Designing a minibinder against a bacterial response regulatory domain-containing protein

The target is a bacterial response regulatory domain-containing protein with this sequence: MSAPTILVTDDDEAIREVVQMTLEIIAGWSVLTAASGAEAVEVARAHQPDAVLMDMMMPGMNGLEATAALAADETTRHIPVVLLTAKAQVDDAPGVRGVIAKPFAARELPAQMAELLGWPAP

The starting minibinder has this sequence: SNEGLTEGEKEELIRRIRRLYREMMRIIEDIRRIGGLTENEAHFVDLAEDFLAQVMIDADENVIGSLRAVLEAAERLKELLERLREKKRREQ

Backbone model:
Amino acid sequence: MSAPTILVTDDDEAIREVVQMTLEIIAGWSVLTAASGAEAVEVARAHQPDAVLMDMMMPGMNGLEATAALAADETTRHIPVVLLTAKAQVDDAPGVRGVIAKPFAARELPAQMAELLGWPAP
Amino acid sequence: SNEGLTEGEKEELIRRIRRLYREMMRIIEDIRRIGGLTENEAHFVDLAEDFLAQVMIDADENVIGSLRAVLEAAERLKELLERLREKKRREQ
Repeated sequence: MSAPTILVTDDDEAIREVVQMTLEIIAGWSVLTAASGAEAVEVARAHQPDAVLMDMMMPGMNGLEATAALAADETTRHIPVVLLTAKAQVDDAPGVRGVIAKPFAARELPAQMAELLGWPAP
Repeated sequence: SNEGLTEGEKEELIRRIRRLYREMMRIIEDIRRIGGLTENEAHFVDLAEDFLAQVMIDADENVIGSLRAVLEAAERLKELLERLREKKRREQ
């Protein structure tokens, strides 16, 4: 049984690295990274991750725009997206599986993702 | 299990991890005392603190991975502390 692969997208390098380490060390998951919404779309098409963890606020293509692009593409529309956002409101955009509010606790992140994705608890 | 480690090696690495953890908590305290963090910097510090605390709970189950994780978080926290100290110096 192989570990799922998560694409972590955040334009802040330090946050992206801590989130990657959190999912790899605490959950035992495989992680790919992207520094922008556009890169996330490219990586998802090429590598077919099992899910995307997508930061909402990024320059250029924001998280909602990237999610919409994934949902519009036949090759990636099956990939669930979990958004990271500071906003209190939940967005029901196509392709969004769920939302995790900022600020979030690193130790809780894998369990929150697993619950939203319907995966076994890590 | 901790691939290829003797019990003595495991214990030594755990002691090193604990020392690094204590150092990182002091660095986080210094960062917060200086202040002036951007929203992303404050978020990173909170994430790093929580991540490090969780690593300490499970360190003995994956000692090599835990050490690597603590060292990587340490590098980022030290860089942030240095940036804050330099920024404060320039504001004087």

All structures here are predicted, and every judgment of binding is computed from them rather than measured.

The first mutant, Asp58Arg in the binder's second helix, is predicted to stabilize the complex. Aspartate makes no lasting contact with the target, whereas the longer arginine reaches target Ile26. Either that reach or the removal of a negative charge could be responsible. This mutant becomes the current lead.

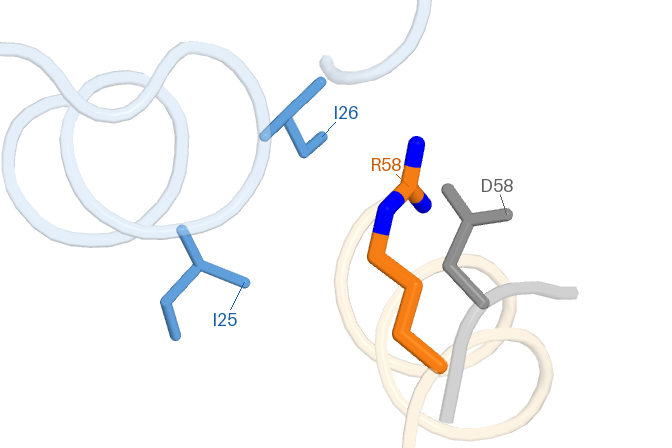
Asp58Arg beside target Ile25 and Ile26, with the old side chain gray, the new one orange and target residues blue. Throughout, dashed lines are the polar contacts of just the one model drawn; the description keeps to bonds found in a majority of the models.

Leu47Phe, also in the second helix, lowers predicted affinity sharply. Leucine rests against target Phe104 and Ala106, but with phenylalanine the binder cannot be placed reliably. Both side chains are hydrophobic, so the ring's size or shape is the likely difficulty.

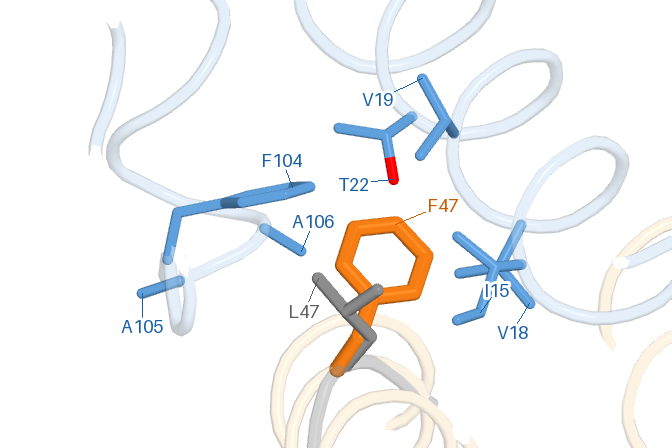
Leu47Phe overlaid on the earlier pose, among target Ile15, Val18, Phe104 and Ala106.

Phe51Tyr, one turn along, is predicted to be very damaging. Phenylalanine lies against target Val18, Met21, Thr22 and Ile25, and the mutant has no convincing docked arrangement. Tyrosine adds only a hydroxyl, which is probably costly to bury in this largely nonpolar patch.

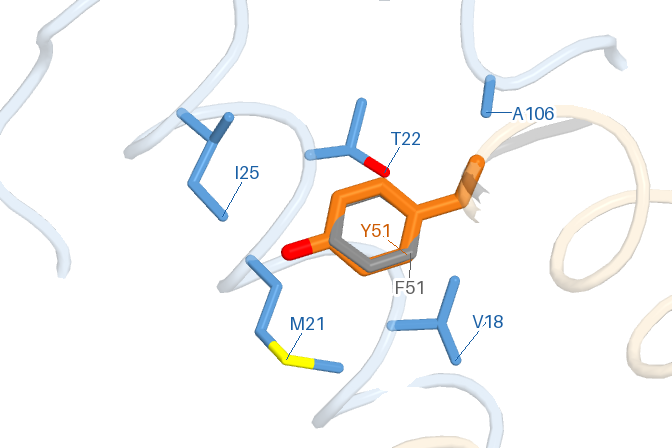
Phe51Tyr overlaid on the earlier pose, with target Val18, Met21, Thr22 and Ile25.

Phe44Trp is predicted to destabilize the complex greatly. Phenylalanine covers target Ala14 and Val18, while tryptophan finds no steady partner. Other contacts also disappear, including the hydrogen bond from binder Asp50 to the backbone of target Ala106, suggesting that the larger ring unseats the helix.

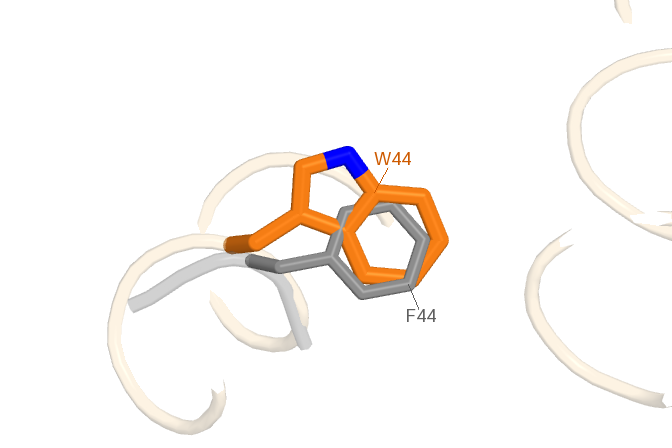
Phe44Trp, with the old binder overlaid on the new pose and no target residue near enough to draw.

Gln54Val is predicted to be tolerated, without benefit. Valine meets target Ile26 and Arg107 just as glutamine does, so this packing apparently does not require an amide. The current lead keeps Gln54.

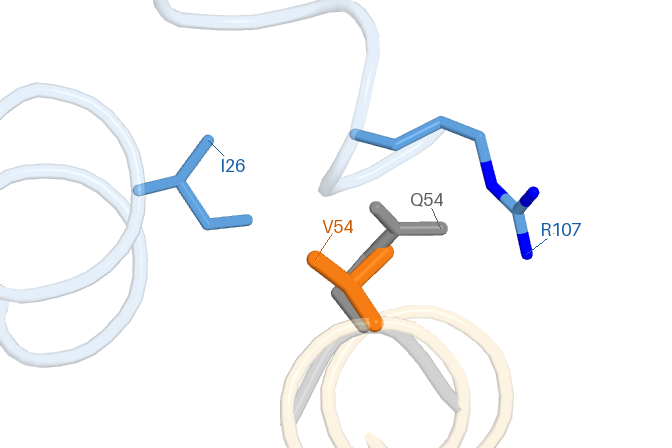
Gln54Val beside target Ile26 and Arg107.

With Leu47Val and Gln54Met together, predicted affinity is far lower. The original residues touch target Phe104 and Ala106, and Ile26 and Arg107, respectively; the mutant's placement is uncertain. Valine may be too short to fill leucine's space and is less suited to a helix, but the effects of the swaps cannot be separated.

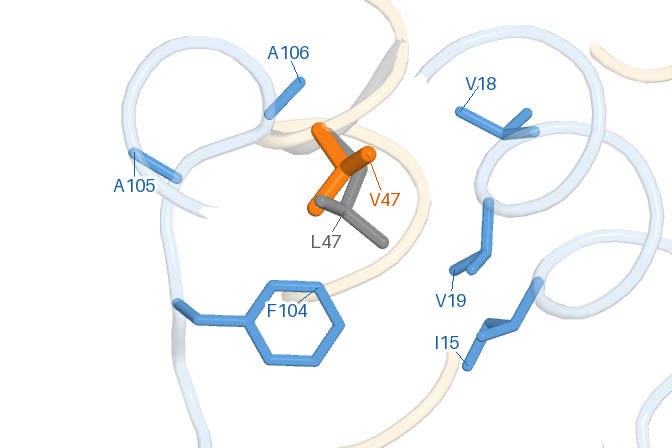
Leu47Val overlaid on the earlier pose, among target Ile15, Val18, Phe104 and Ala106.

Pairing Ala48Met with Arg58Val leaves predicted affinity about the same. Alanine only grazes target Val18, whereas methionine lies against both Val18 and Met21. Valine, meanwhile, gives up most of arginine's contact with target Ile26. A gain may offset a loss, or both swaps may matter little. Neither is kept.

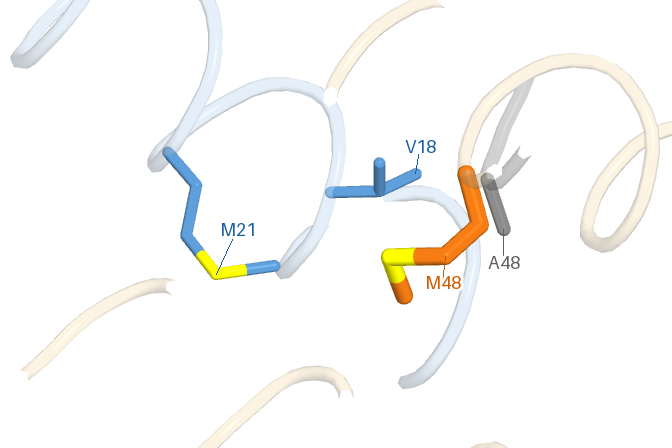
Ala48Met beside target Val18 and Met21.

Phe51Trp combined with Ala69Asp, in the third helix, is predicted to be severely damaging. Both original residues face target Met21 and Ile25, the alanine only loosely, and no dependable complex emerges for the mutant. An oversized ring or a charge beside nonpolar side chains could each account for this.

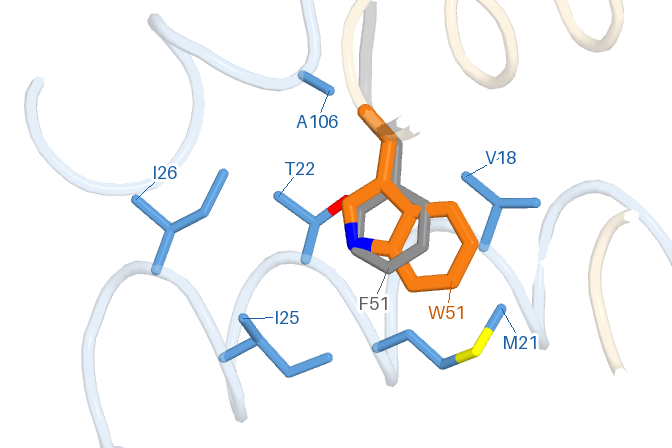
Phe51Trp overlaid on the earlier pose, with target Val18, Met21, Thr22, Ile25 and Ile26.

Leu47Glu gives much lower predicted affinity. Leucine's packing against target Phe104 and Ala106 is lost, glutamate makes no consistent contact, and the binder sits differently. The shift plausibly avoids burying a carboxylate against a hydrophobic surface.

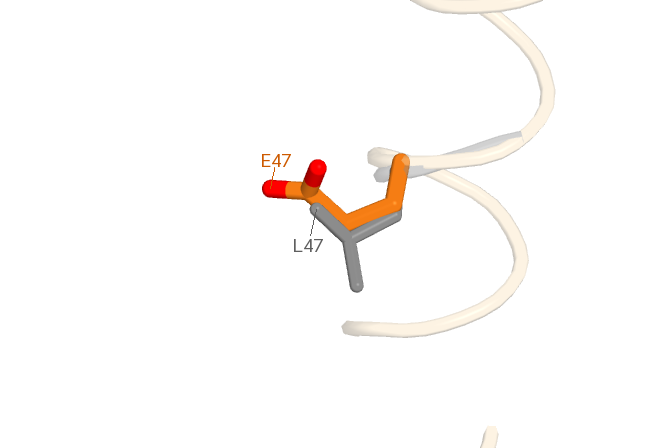
Leu47Glu, with the old binder overlaid on the new pose and no target residue within drawing range.

The mutant carrying His43Phe and Ile57Glu is predicted to stabilize the complex greatly. Phenylalanine retains histidine's contacts with target Ile15, Pro103 and Phe104 and adds Lys102, while binder Leu47 gains target Val18. Position 57 has no steady contact before or after. A more hydrophobic ring on this mostly nonpolar surface is an appealing explanation, although neither swap is tested alone. Both join Arg58 in the current lead.

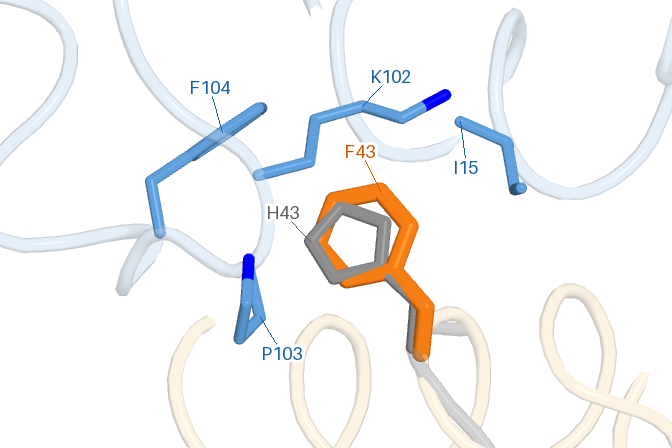
His43Phe among target Ile15, Lys102, Pro103 and Phe104.

Asp50His with Phe51Asn is predicted to destabilize the complex severely. Aspartate forms a salt bridge with target Arg107 and hydrogen bonds to the backbone of Ala106 and Arg107, while phenylalanine covers the patch around target Met21. The mutant has no trustworthy placement, perhaps because it surrenders both a charged anchor and a hydrophobic one.

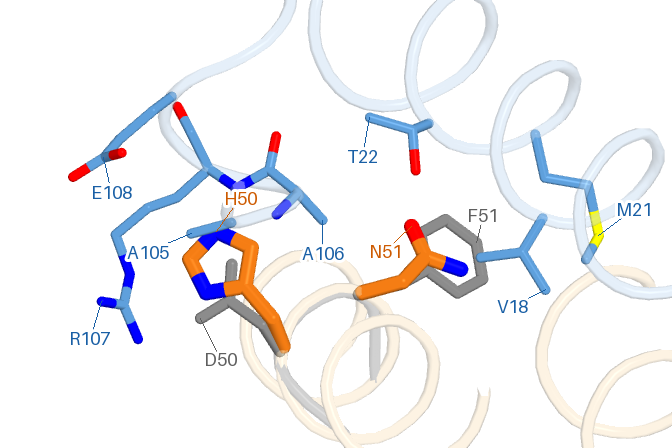
Asp50His and Phe51Asn overlaid on the earlier pose, with target Val18, Met21, Thr22, Ala106 and Arg107.

Glu75Lys, in the third helix, is predicted to be tolerated, with no real change. Neither side chain engages the target, which probably explains why reversing the charge matters so little. The current lead retains glutamate.

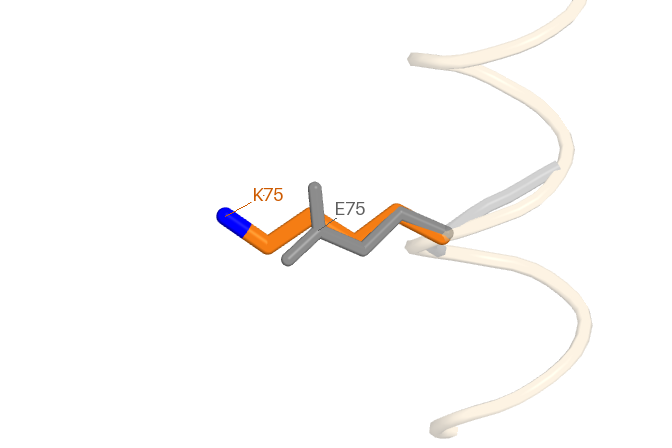
Glu75Lys, with no target residue close enough to show.

For Asn40Ile, early in the second helix, predicted affinity is far lower. Asparagine hydrogen bonds to target Asp12 and leans on Ile15, whereas isoleucine only brushes them. Losing the polar contact may contribute, as may the awkward fit of a side chain that branches close to the backbone.

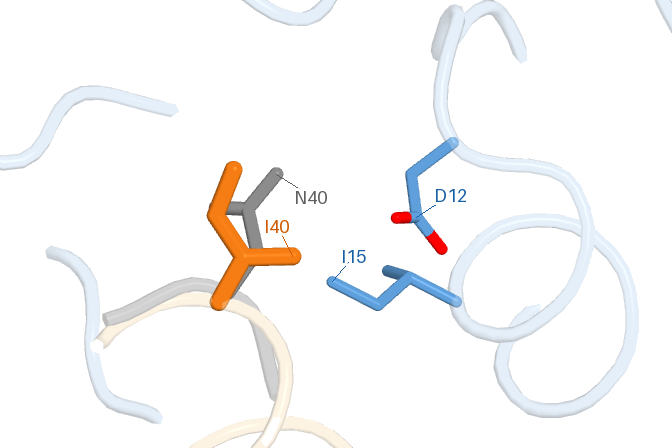
Asn40Ile beside target Asp12 and Ile15.

Phe51Tyr, now accompanied by Ala69Leu, is again predicted to be very damaging. Leucine might extend alanine's slight contact with target Met21 and Ile25, but the mutant cannot be docked with confidence. The result resembles that of tyrosine alone, so the larger neighbor does not appear to compensate for the hydroxyl.

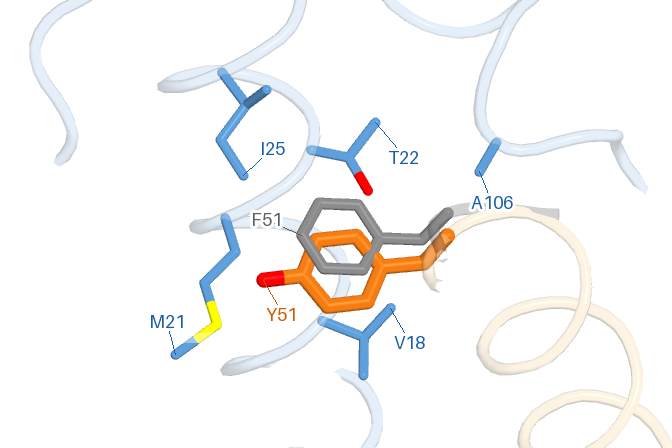
Phe51Tyr with target Val18, Met21, Thr22, Ile25 and Ala106.

Gln54Glu is predicted to be advantageous. Glutamate preserves the packing against target Ile26 and Arg107 and adds a salt bridge to that arginine. Contacts also shift elsewhere, with binder Val70 and Ala73 reaching target Ile25 and Met21, respectively. Since glutamate is nearly glutamine's shape and neutral valine brings no gain, charge is the likely cause. The swap enters the current lead.

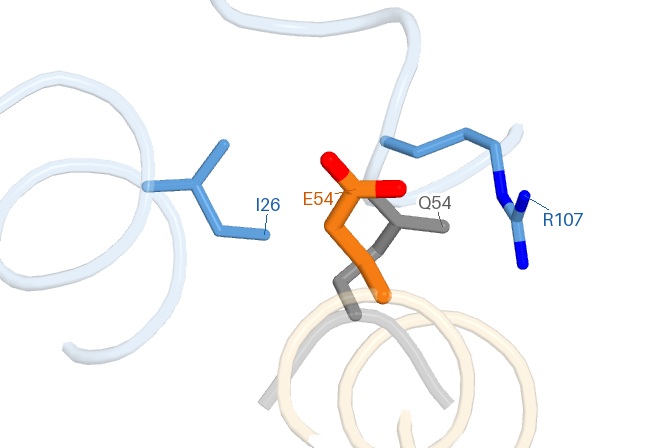
Gln54Glu beside target Ile26 and Arg107.

Asp50Gly lowers predicted affinity. Glycine scarcely reaches target Ala106, and it loses aspartate's hydrogen bonds to the target backbone and its salt bridge with Arg107. Those losses probably explain the decline, though glycine's flexibility may also weaken the helix.

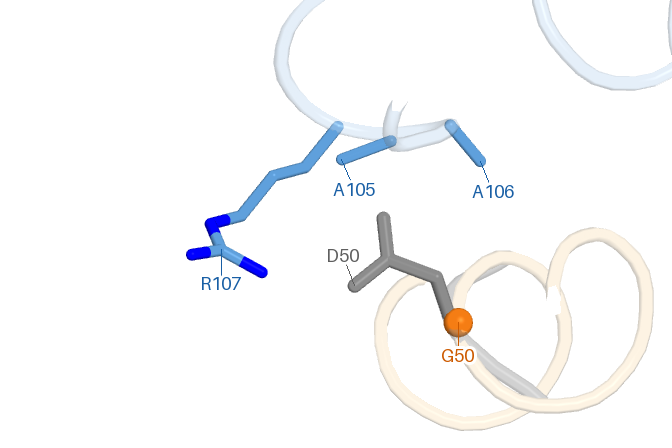
Asp50Gly beside target Ala105, Ala106 and Arg107.

Asn40Tyr leaves predicted affinity essentially unchanged and is not adopted. Both residues rest on target Ile15, and in the current lead asparagine no longer holds a steady hydrogen bond to target Asp12. Isoleucine's earlier penalty may therefore owe more to shape and lost packing than to the missing bond.

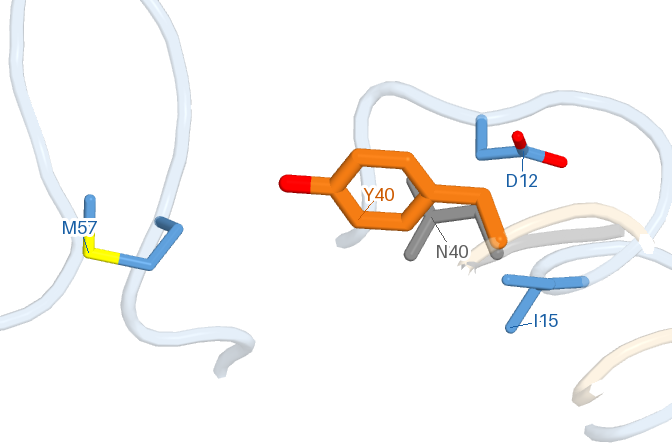
Asn40Tyr with target Asp12, Ile15 and Met57.

Leu47Phe, repeated on the current lead, is predicted to destabilize the complex strongly. This time the ring can be placed, keeping leucine's contacts with target Val18, Phe104 and Ala106 and adding Val19, Thr22, Ala105 and Leu109. However, binder Phe43, Val70 and Ala73 lose target Lys102, Ile25 and Met21, respectively. The ring may wedge the surfaces apart, gaining local contacts at the expense of the overall fit.

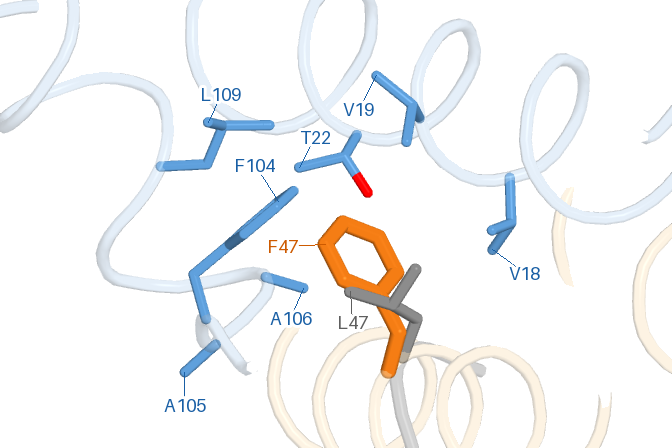
Leu47Phe among target Val18, Val19, Thr22, Phe104, Ala106 and Leu109.

Arg58Lys is predicted to be tolerated, with no gain, so arginine stays. Arginine touches target Ile26 and hydrogen bonds to its backbone, while lysine makes no persistent contact. Those interactions thus seem dispensable. Together with the mutant carrying valine here, this suggests that Asp58Arg helps mainly by removing aspartate.

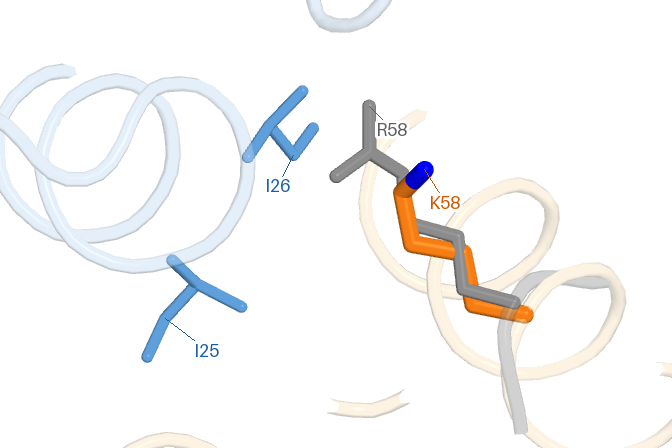
Arg58Lys beside target Ile25 and Ile26.

The best design overall carries His43Phe, Gln54Glu, Ile57Glu and Asp58Arg, with a confidently modelled interface and far higher predicted affinity than the start. Its sequence is: SNEGLTEGEKEELIRRIRRLYREMMRIIEDIRRIGGLTENEAFFVDLAEDFLAEVMERADENVIGSLRAVLEAAERLKELLERLREKKRREQ

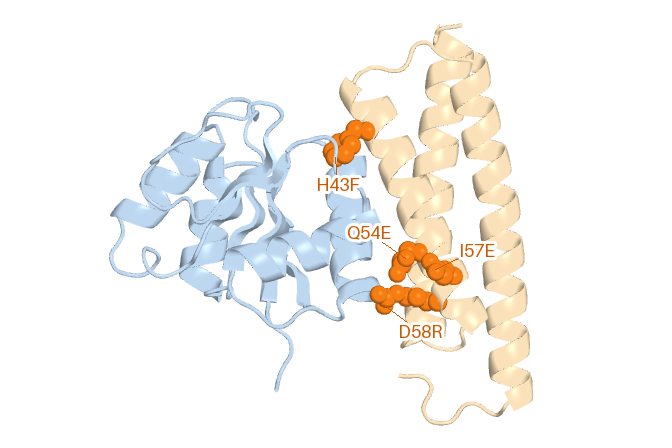
The final complex, with the target pale blue, the binder pale orange and side chains that differ from the start as orange spheres.

The predictions favor a binder whose second helix presents a closely fitted hydrophobic face. Phe43 meets target Ile15 and the loop from Lys102 to Phe104, and Phe44 covers target Ala14 and Val18. Leu47 fits among target Val18, Phe104 and Ala106, while Phe51 lies on target Met21, Thr22, Ile25 and Ile26.

Beside this face, they favor acidic side chains around target Arg107. Binder Asp50 pairs with it and grips the adjoining backbone, and Glu54 adds a salt bridge. Glu57 does too in the final model, although its separate contribution is unknown. The third helix supplies further contacts, untested by swaps: Val70, Ala73 and Leu77 against target Ile25 or Met21, and Arg76 and Arg83 at the acidic patch of target Glu13 and Glu17.

There is some freedom at binder position 40, where asparagine or tyrosine serves, and at 58, where arginine or lysine does. The predictions argue against isoleucine at 40, tryptophan at 44, glycine at 50 and aspartate at 58. Most consistently, they favor keeping Leu47 and Phe51, since every mutant that alters the size or polarity of either has far lower predicted affinity.